# Side chains at a minibinder's interface with rare lipoprotein A

The target is rare lipoprotein A from Acetobacteraceae.

Target sequence: MTLRSRLASCAVIGAGLGILAGCHKSEPPLPPAQPHYVIGSGWQGDGAWFYPRERFSDHETGLAVRLALPRGAPMADGVSYDPDAMVGAHQTLQLPSIVTVRDLDNGRTVRIRLDGRGPTDPGRLVAVSPRVAALLGMGPGPARVAIDEDEPASRAFAESSPDAPHLSIASAPVGGVSEQPLDDLGHAAGAAHQSGNNIAHWQPQGLDLTPLPAVYTQAWVAPGSLWVEIGRFSGRGAARGVAARCSGDVSRAAESGAGLDWVVRSGPFADVRQADEALQAAFSCGMPGARITAD

Starting binder: SKEVKKILREAVRNYVRQFKREDNAKDVRVKARYELDEDNDDFMAYIVYLRLRYRDKNNKIRYKNVELRVVVEKD

The predicted pose of the binder on its target:
């Protein structure tokens, strides 16, 4: 009789669970979206300004965090956010862009599309969806990462985004073409417009975005640390001055971007708290462009 | 299989891009082979064995062997 009671209770519980499982299988569709290529204006984060610019060959290191957006929220390029997609946000890259994100603690790498702006914290490099965070094996805190841009894939979005209708009209100064539209001739050749010389026929072109597969790779990774890059300088003397003021170290840059051959940085730091404290110290010593990097 | 090969080639391209940037490697050539490592209800995994032949910054020929584990989630 205790045995029958236990069997009857299990059967009732099992039936209830089966009903609940069937009810949550379908999610509502995402809001309609018309994603588009965008660079965007400068924008203000948490005590810092970010200046988007087009660049198709990018390699950066820093800290990754989770995106905190509700499902369906509009992202900067017009994508409706899907937390289960392989997507993220970046402060300054053109959008959309394709990057790989490599977790520098466990050697996992994922391929994601950047669709949004963020994170707002200047001490962070990239924000990723919960799906991406899970595939990277991220813990609850920020993760040390490297990002590498896929130049052909990212450049393809810019190239598939034809000029706006008024750009075709601006093939000559609008005031200078008062008598006859230049575009009534170019049906096949050139930047032909069709009878599309009128703006009513032109529409912004949306991008056709194929979802990226949920794939990660894993390879061995050497141990590494966090650093704060305090600044870059063209002259060694300026770098030494800042290093003394900000308690940093001077070294020659591995790559000489824009004639900035000298780097001042502090570290290594074992954890995020120490790196964040050092970043704030760099701001307080007059270096608002300081950033956290990782190796 | 055709989709798997596409995924594996993508993983190799991503690794080589990273390698070129971090090691200042030139003239990179890759030989790859792969094998199924694991196949279960949750994911499928392959091991890709890469042999990279490249020129370093001093223009000398170098070799590197790499193992990549590529994991594809199911559904």
């Amino acid at each position: 009789m205790t045995l029958r009671s236990r069997l009857a209770s299990c059967a009732v519980i099992g039936a209830g669970l089966g009903i609940l499982a069937g009810c949550h299988k379908s999610e509502p569709p995402l809001p309609p979206a018309q994603p588009h290529y965008v660079i965007g204006s400068g924008w203000q984060g948490d005590g810092a300004w970010f200046y988007p610019r087009e660049r198709f060959s990018d390699h950066e290191t820093g800290l990754a965090v989770r995106l905190a957006l509700p499902r369906g929220a509009p992202m900067a390029d017009g994508v409706s956010y899907d937390p289960d997609a392989m997507v993220g946000a970046h402060q300054t890259l053109q959008l959309p862009s394709i990057v790989t994100v490599r977790d520098l603690d466990n050697g996992r790498t994922v391929r994601i599309r950047l669709d949004g702006r963020g994170p707002t914290d200047p001490g962070r490099l990239v924000a990723v969806s919960p799906r991406v965070a899970a595939l990277l094996g991220m813990g609850p805190g920020p993760a040390r990462v490297a990002i590498d841009e896929d130049e052909p894939a990212s450049r393809a979005f810019a190239e598939s985004s034809p000029d706006a209708p008024h750009l075709s009209i601006a093939s000559a100064p609008v005031g200078g073409v008062s008598e006859q539209p230049l575009d009534d001739l170019g049906h096949a050749a050139g930047a032909a417009h069709q009878s599309g010389n009128n703006i009513a026929h032109w529409q912004p072109q949306g991008l056709d975005l194929t979802p990226l597969p949920a794939v990660y790779t894993q390879a061995w990774v050497a141990p590494g640390s966090l650093w704060v890059e305090i600044g870059r300088f063209s002259g060694r003397g300026a770098a030494r001055g800042v290093a003394a003021r900000c308690s940093g170290d001077v070294s020659r840059a591995a790559e000489s971007g824009a004639g900035l051959d000298w780097v001042v940085r502090s570290g290594p730091f074992a954890d995020v708290r120490q790196a964040d404290e050092a970043l704030q110290a760099a701001f307080s010593c007059g270096m608002p462009g300081a950033r956290i990097t990782a190796d | 299989s055709k989709e798997v090969k596409k995924i594996l080639r993508e993983a190799v391209r991503n690794y080589v891009r990273q390698f070129k940037r971090e090691d200042n490697a030139k003239d990179v050539r890759v030989k790859a082979r792969y094998e199924l490592d694991e196949d279960n209800d949750d994911f499928m995994a392959y091991i890709v064995y890469l042999r990279l032949r490249y020129r370093d910054k001093n223009n000398k020929i170098r070799y590197k062997n790499v193992e990549l584990r590529v994991v594809v989630e199911k559904d």

All structures and binding outcomes here are computed predictions, with no affinity measurements behind them.

## Helix 1 near target H59 and R102

Q18M, in the binder's first helix, is predicted to be tolerated. Q18 hydrogen-bonds to target R102 and lies against it, whereas methionine keeps only the packing, suggesting that the hydrogen bond is dispensable. The starting design remains the baseline.

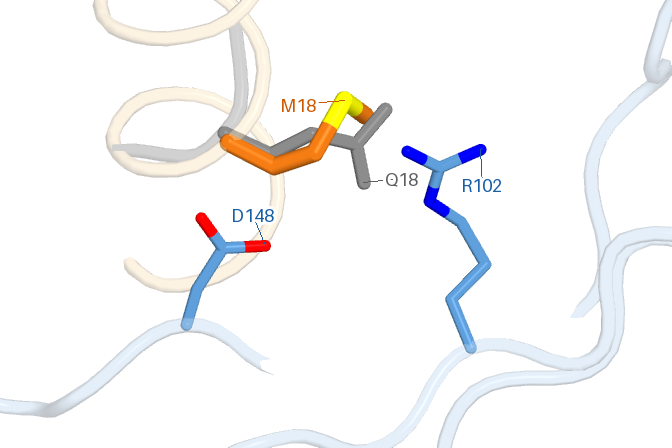
Q18M near target R102 and D148, with the old side chain gray, the new one orange and target residues blue. Only one of the repeated predictions is pictured each time, with dashes for its possible hydrogen bonds; the description keeps to bonds found in a majority of the models.

With E22A in helix 1 and E73Q in strand 3, predicted binding is essentially unchanged. The binder loses two salt bridges, from E22 to target R102 and from E73 to target R131. Q73 still touches target L135 and keeps the backbone hydrogen bond to A214, while binder L68 gains contact with target T217. Neither bridge looks essential here, and the pair is not kept.

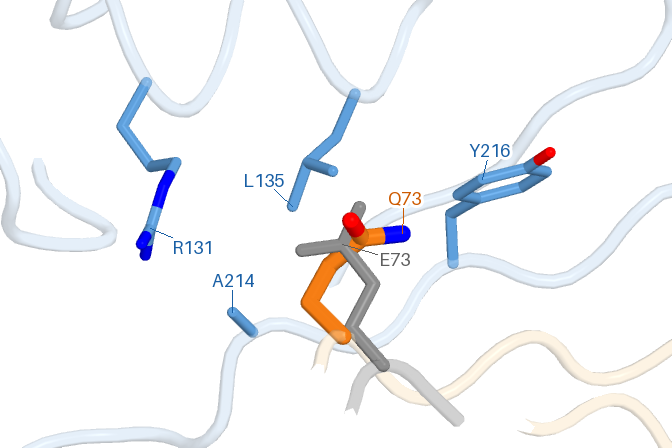
E73Q with target R131, L135, A214 and Y216.

Combining Q18M with R21H is predicted to be advantageous. Binder R21 hydrogen-bonds to target S57 and the D58 backbone, rests on H59 and forms a salt bridge with D148. Histidine keeps only H59 from that set, adding packing and a hydrogen bond with target E255. Since Q18M alone makes little difference, the gain probably comes from H21, alone or together with M18. A compact ring may suit this spot better than a long, flexible cation. This variant becomes the baseline.

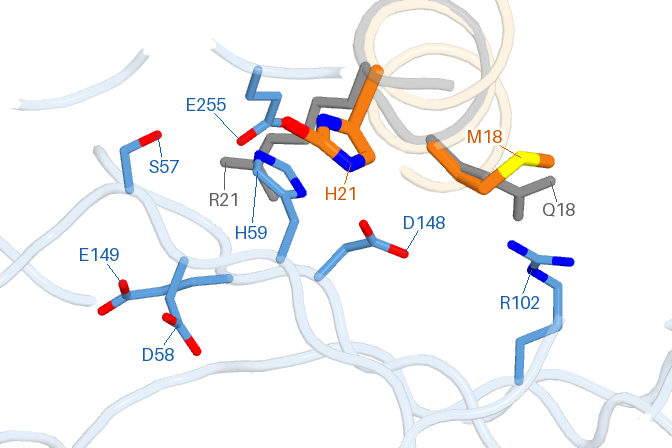
R21H and Q18M among target S57, D58, H59, R102, D148, E149 and E255.

E22M is predicted to bind more weakly and is dropped. The salt bridge to target R102 gives way to a glancing contact, and the binder shifts position. Losing the bridge may not be the whole explanation, since E22A was tolerated alongside E73Q on the earlier baseline.

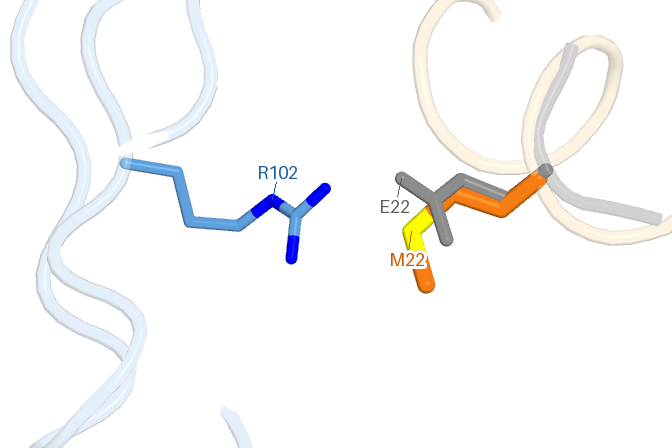
E22M beside target R102.

## The loops and the edge of the interface

Y15L in helix 1, paired with D75S at the binder's C-terminus, scores below the baseline. Y15 only grazes target A219, and L15, D75 and S75 have no persistent target contact. The contacts therefore explain little, and neither substitution can be singled out. Both are discarded.

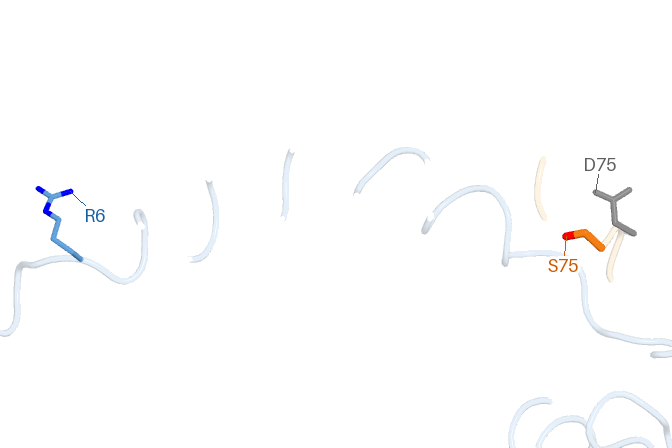
D75S with target R6.

N24R, in a binder loop, is predicted to be harmless. Asparagine makes no lasting contact, and the longer arginine merely brushes target A254, apparently too little to matter. The baseline keeps N24.

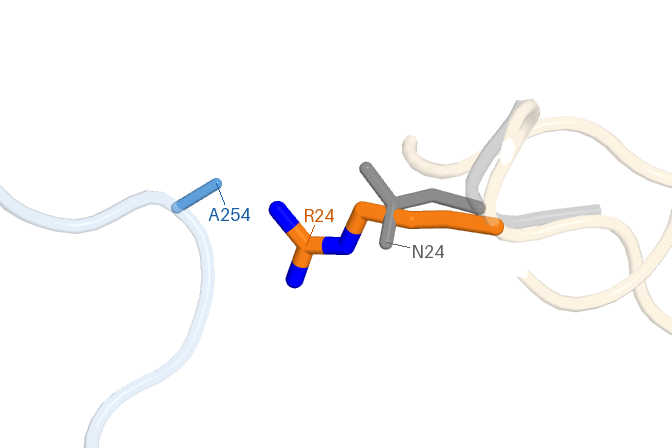
N24R near target A254.

## Strand 3 and the first half of helix 1

E73D leaves predicted binding about the same. The shorter acid preserves the salt bridge to target R131, the contact with L135 and the backbone hydrogen bond to A214, and also packs against A214. Either acid seems to fit, and E73 stays.

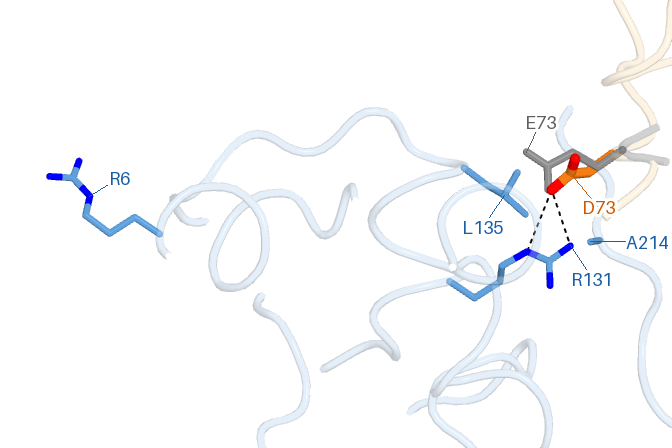
E73D with target R6, R131, L135 and A214.

E10Q in helix 1, together with the loop substitution D42E, is predicted to be tolerated. Q10 still leans on target R111 but loses both the salt bridge to it and the like-charge encounter with target D150. Those effects may cancel. Binder position 42 has no stable target contact with either residue, and neither substitution is adopted.

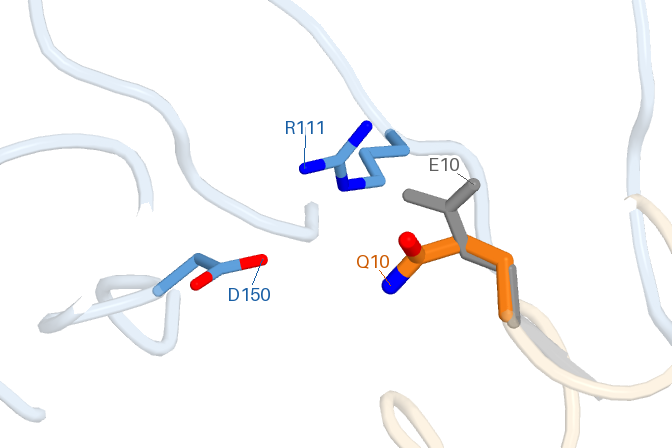
E10Q with target R111 and D150.

I7R is predicted to be severely damaging and is rejected. Binder I7 forms a hydrophobic contact with target V215, while the arginine variant cannot be placed on the target with confidence. A long, charged side chain is plausibly a poor match for this nonpolar patch, although there are no reliable new contacts to inspect.

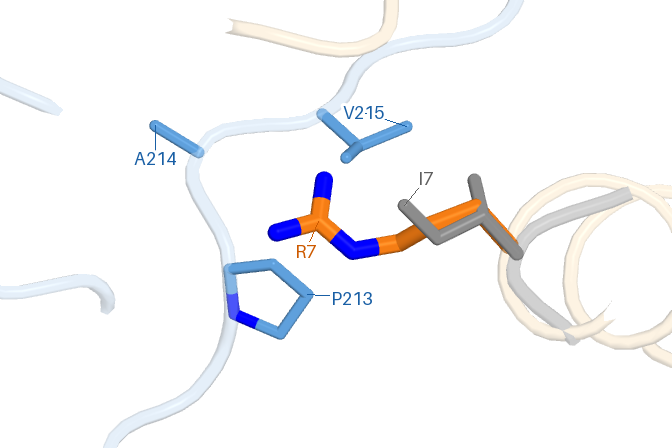
I7R laid onto the earlier design's pose, with target P213, A214 and V215.

The variant carrying E73L and K74Q scores level with the baseline, which stays. Leucine gives up the salt bridge to target R131, packs against L135 and A214, and preserves the backbone hydrogen bond. Neither residue at binder position 74 engages the target consistently. Position 73 again appears to manage without a charge.

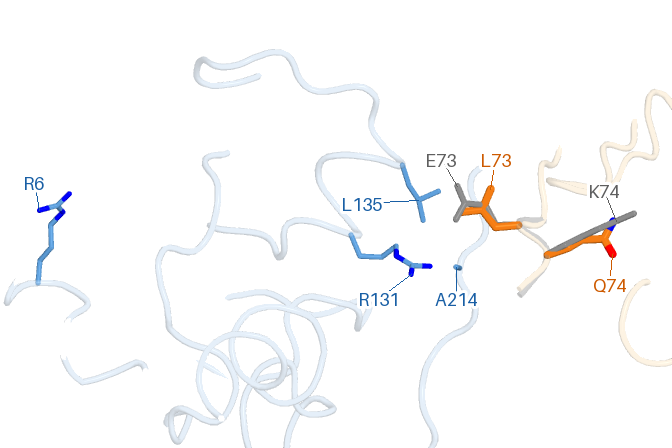
E73L and K74Q with target R6, R131, L135 and A214.

With V71L and K74S, predicted binding is sharply reduced, and both are dropped. Binder V71 pairs its backbone with target Y216 and packs against that residue, but the variant has no trustworthy bound arrangement. V71L is the likelier suspect, because K74 has no regular target contact and was replaced harmlessly in the previous variant. Leucine favors strands less than β-branched valine does, but the two substitutions are never separated.

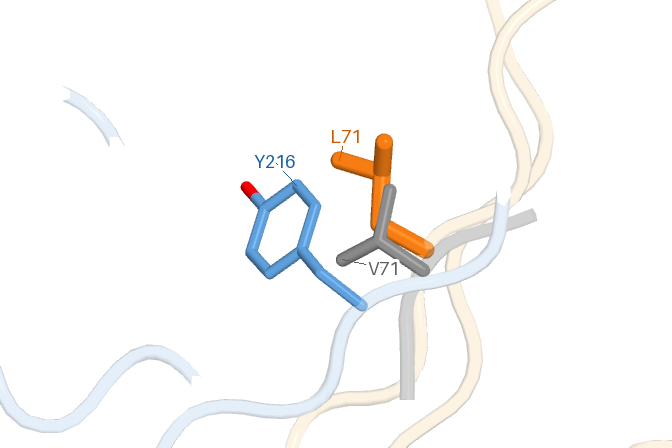
V71L beside target Y216.

E73M is predicted to bind more tightly and joins the baseline. Methionine loses the salt bridge to target R131, lies against L135 and A214, and retains the backbone hydrogen bond to A214. Glutamine and leucine make the same contacts without a gain in their variants, so contacts alone do not explain the difference. Perhaps a flexible, unbranched, nonpolar chain fits this surface more closely.

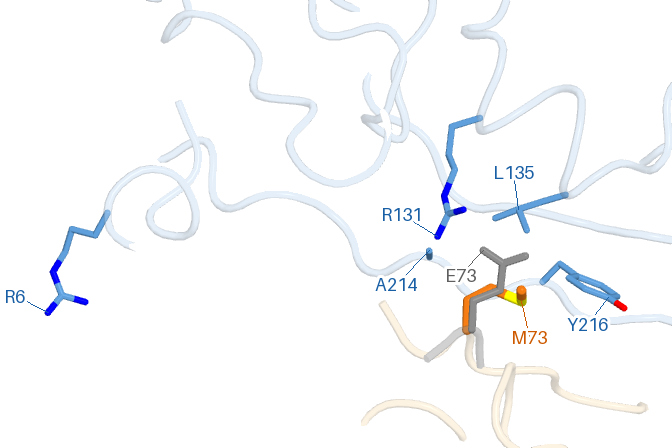
E73M with target R6, R131, L135, A214 and Y216.

V71F is predicted to be tolerated, but is not carried forward. Phenylalanine maintains both the backbone pairing and the packing with target Y216, while the binder shifts and its M73 also reaches Y216. Bulk alone is thus unlikely to explain the V71L/K74S result. Shape or strand preference may matter more, though the baseline has also changed.

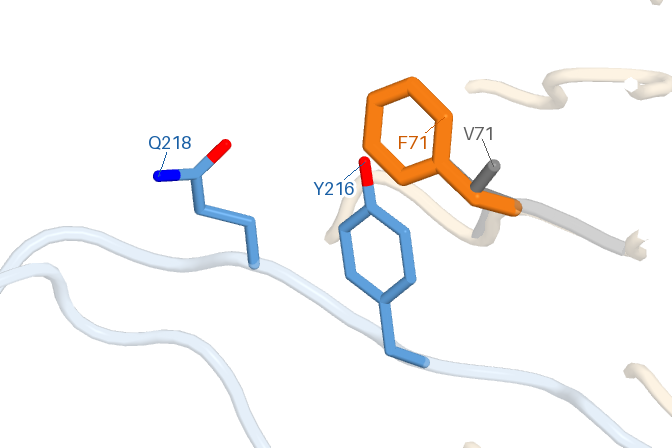
V71F with target Y216 and Q218, the old binder laid onto the new pose.

## Helix 1 near target T100, R111 and D150

R17K with D75N leaves predicted binding unchanged. Binder R17 packs against target D150 and forms a salt bridge with it, whereas lysine hydrogen-bonds to the backbone of target E149. In this baseline, binder D75 has a salt bridge to target R131, and N75 instead contacts it through a backbone hydrogen bond. The new bonds may compensate for the lost bridges. Neither substitution is retained.

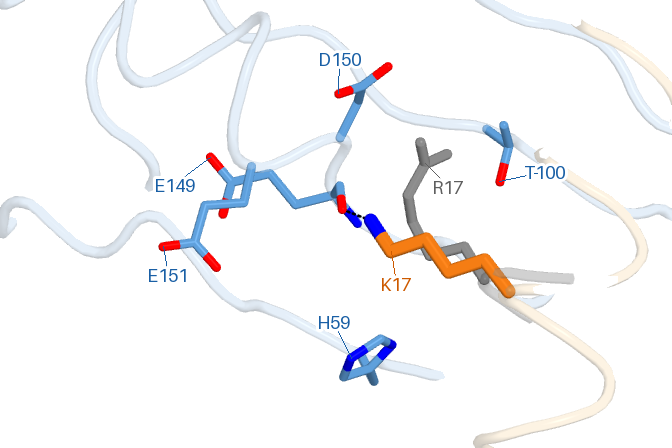
R17K with target H59, T100, E149, D150 and E151.

E10S is predicted to be harmless. The small serine hardly reaches target R111, giving up the packing and salt bridge while removing the charge close to target D150. As with E10Q, glutamate's net contribution seems small. The baseline keeps E10.

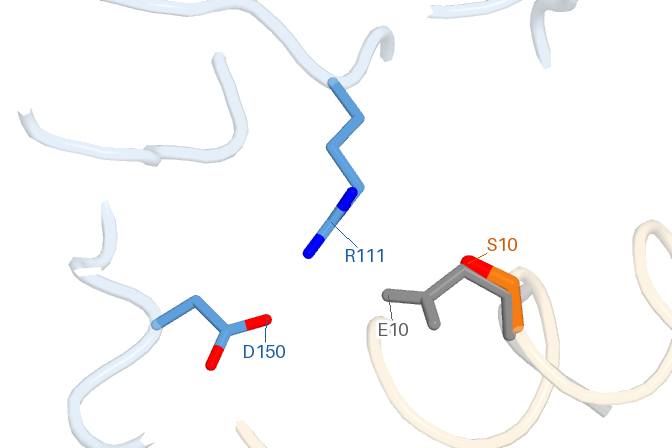
E10S with target R111 and D150.

N14Q in helix 1, combined with R69T in strand 3, scores about the same as the baseline and is not adopted. Q14 keeps the contact with target T100 and extends to R111. T69 preserves the backbone hydrogen bond to target Q218, an interaction that does not require arginine's side chain.

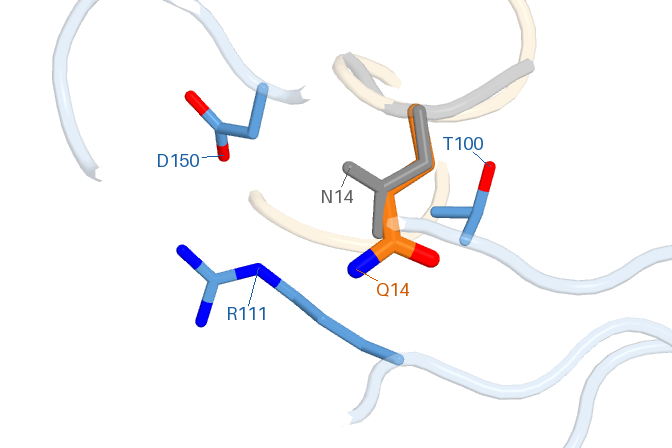
N14Q with target T100, R111 and D150.

## What the predictions favor at this interface

The best design carries Q18M, R21H and E73M. It is predicted to bind much more tightly than the starting binder, with a confidently modelled interface.

Final binder: SKEVKKILREAVRNYVRMFKHEDNAKDVRVKARYELDEDNDDFMAYIVYLRLRYRDKNNKIRYKNVELRVVVMKD

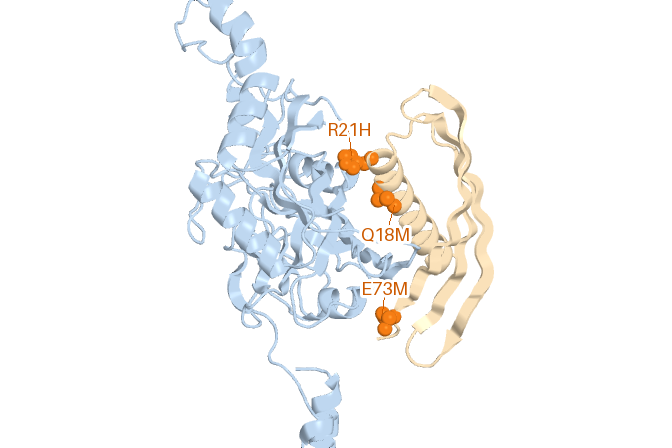
The final complex, with the target pale blue, the binder pale orange and side chains that differ from the start as orange spheres.

The predictions favor a binder strand whose positions 69, 71 and 73 pair through the backbone with target Q218, Y216 and A214. Around that pairing, binder I7 and V72 cover target V215, and L68 and V70 rest on T217. Keep position 7 hydrophobic, use valine or phenylalanine at 71, and prefer methionine at 73 against target L135 and A214.

Along the binder helix, the favored combination is M18 against target R102 and H21 against H59. The H21 contact with target E255 does not persist in the final model, so it is less dependable. Glutamate at 22, paired with target R102, is a sound default. Binder positions 10, 14 and 17 accept other polar residues, and several salt bridges appear replaceable.

The predictions argue most strongly against I7R and the V71L/K74S pair, and also disfavor E22M and the Y15L/D75S pair.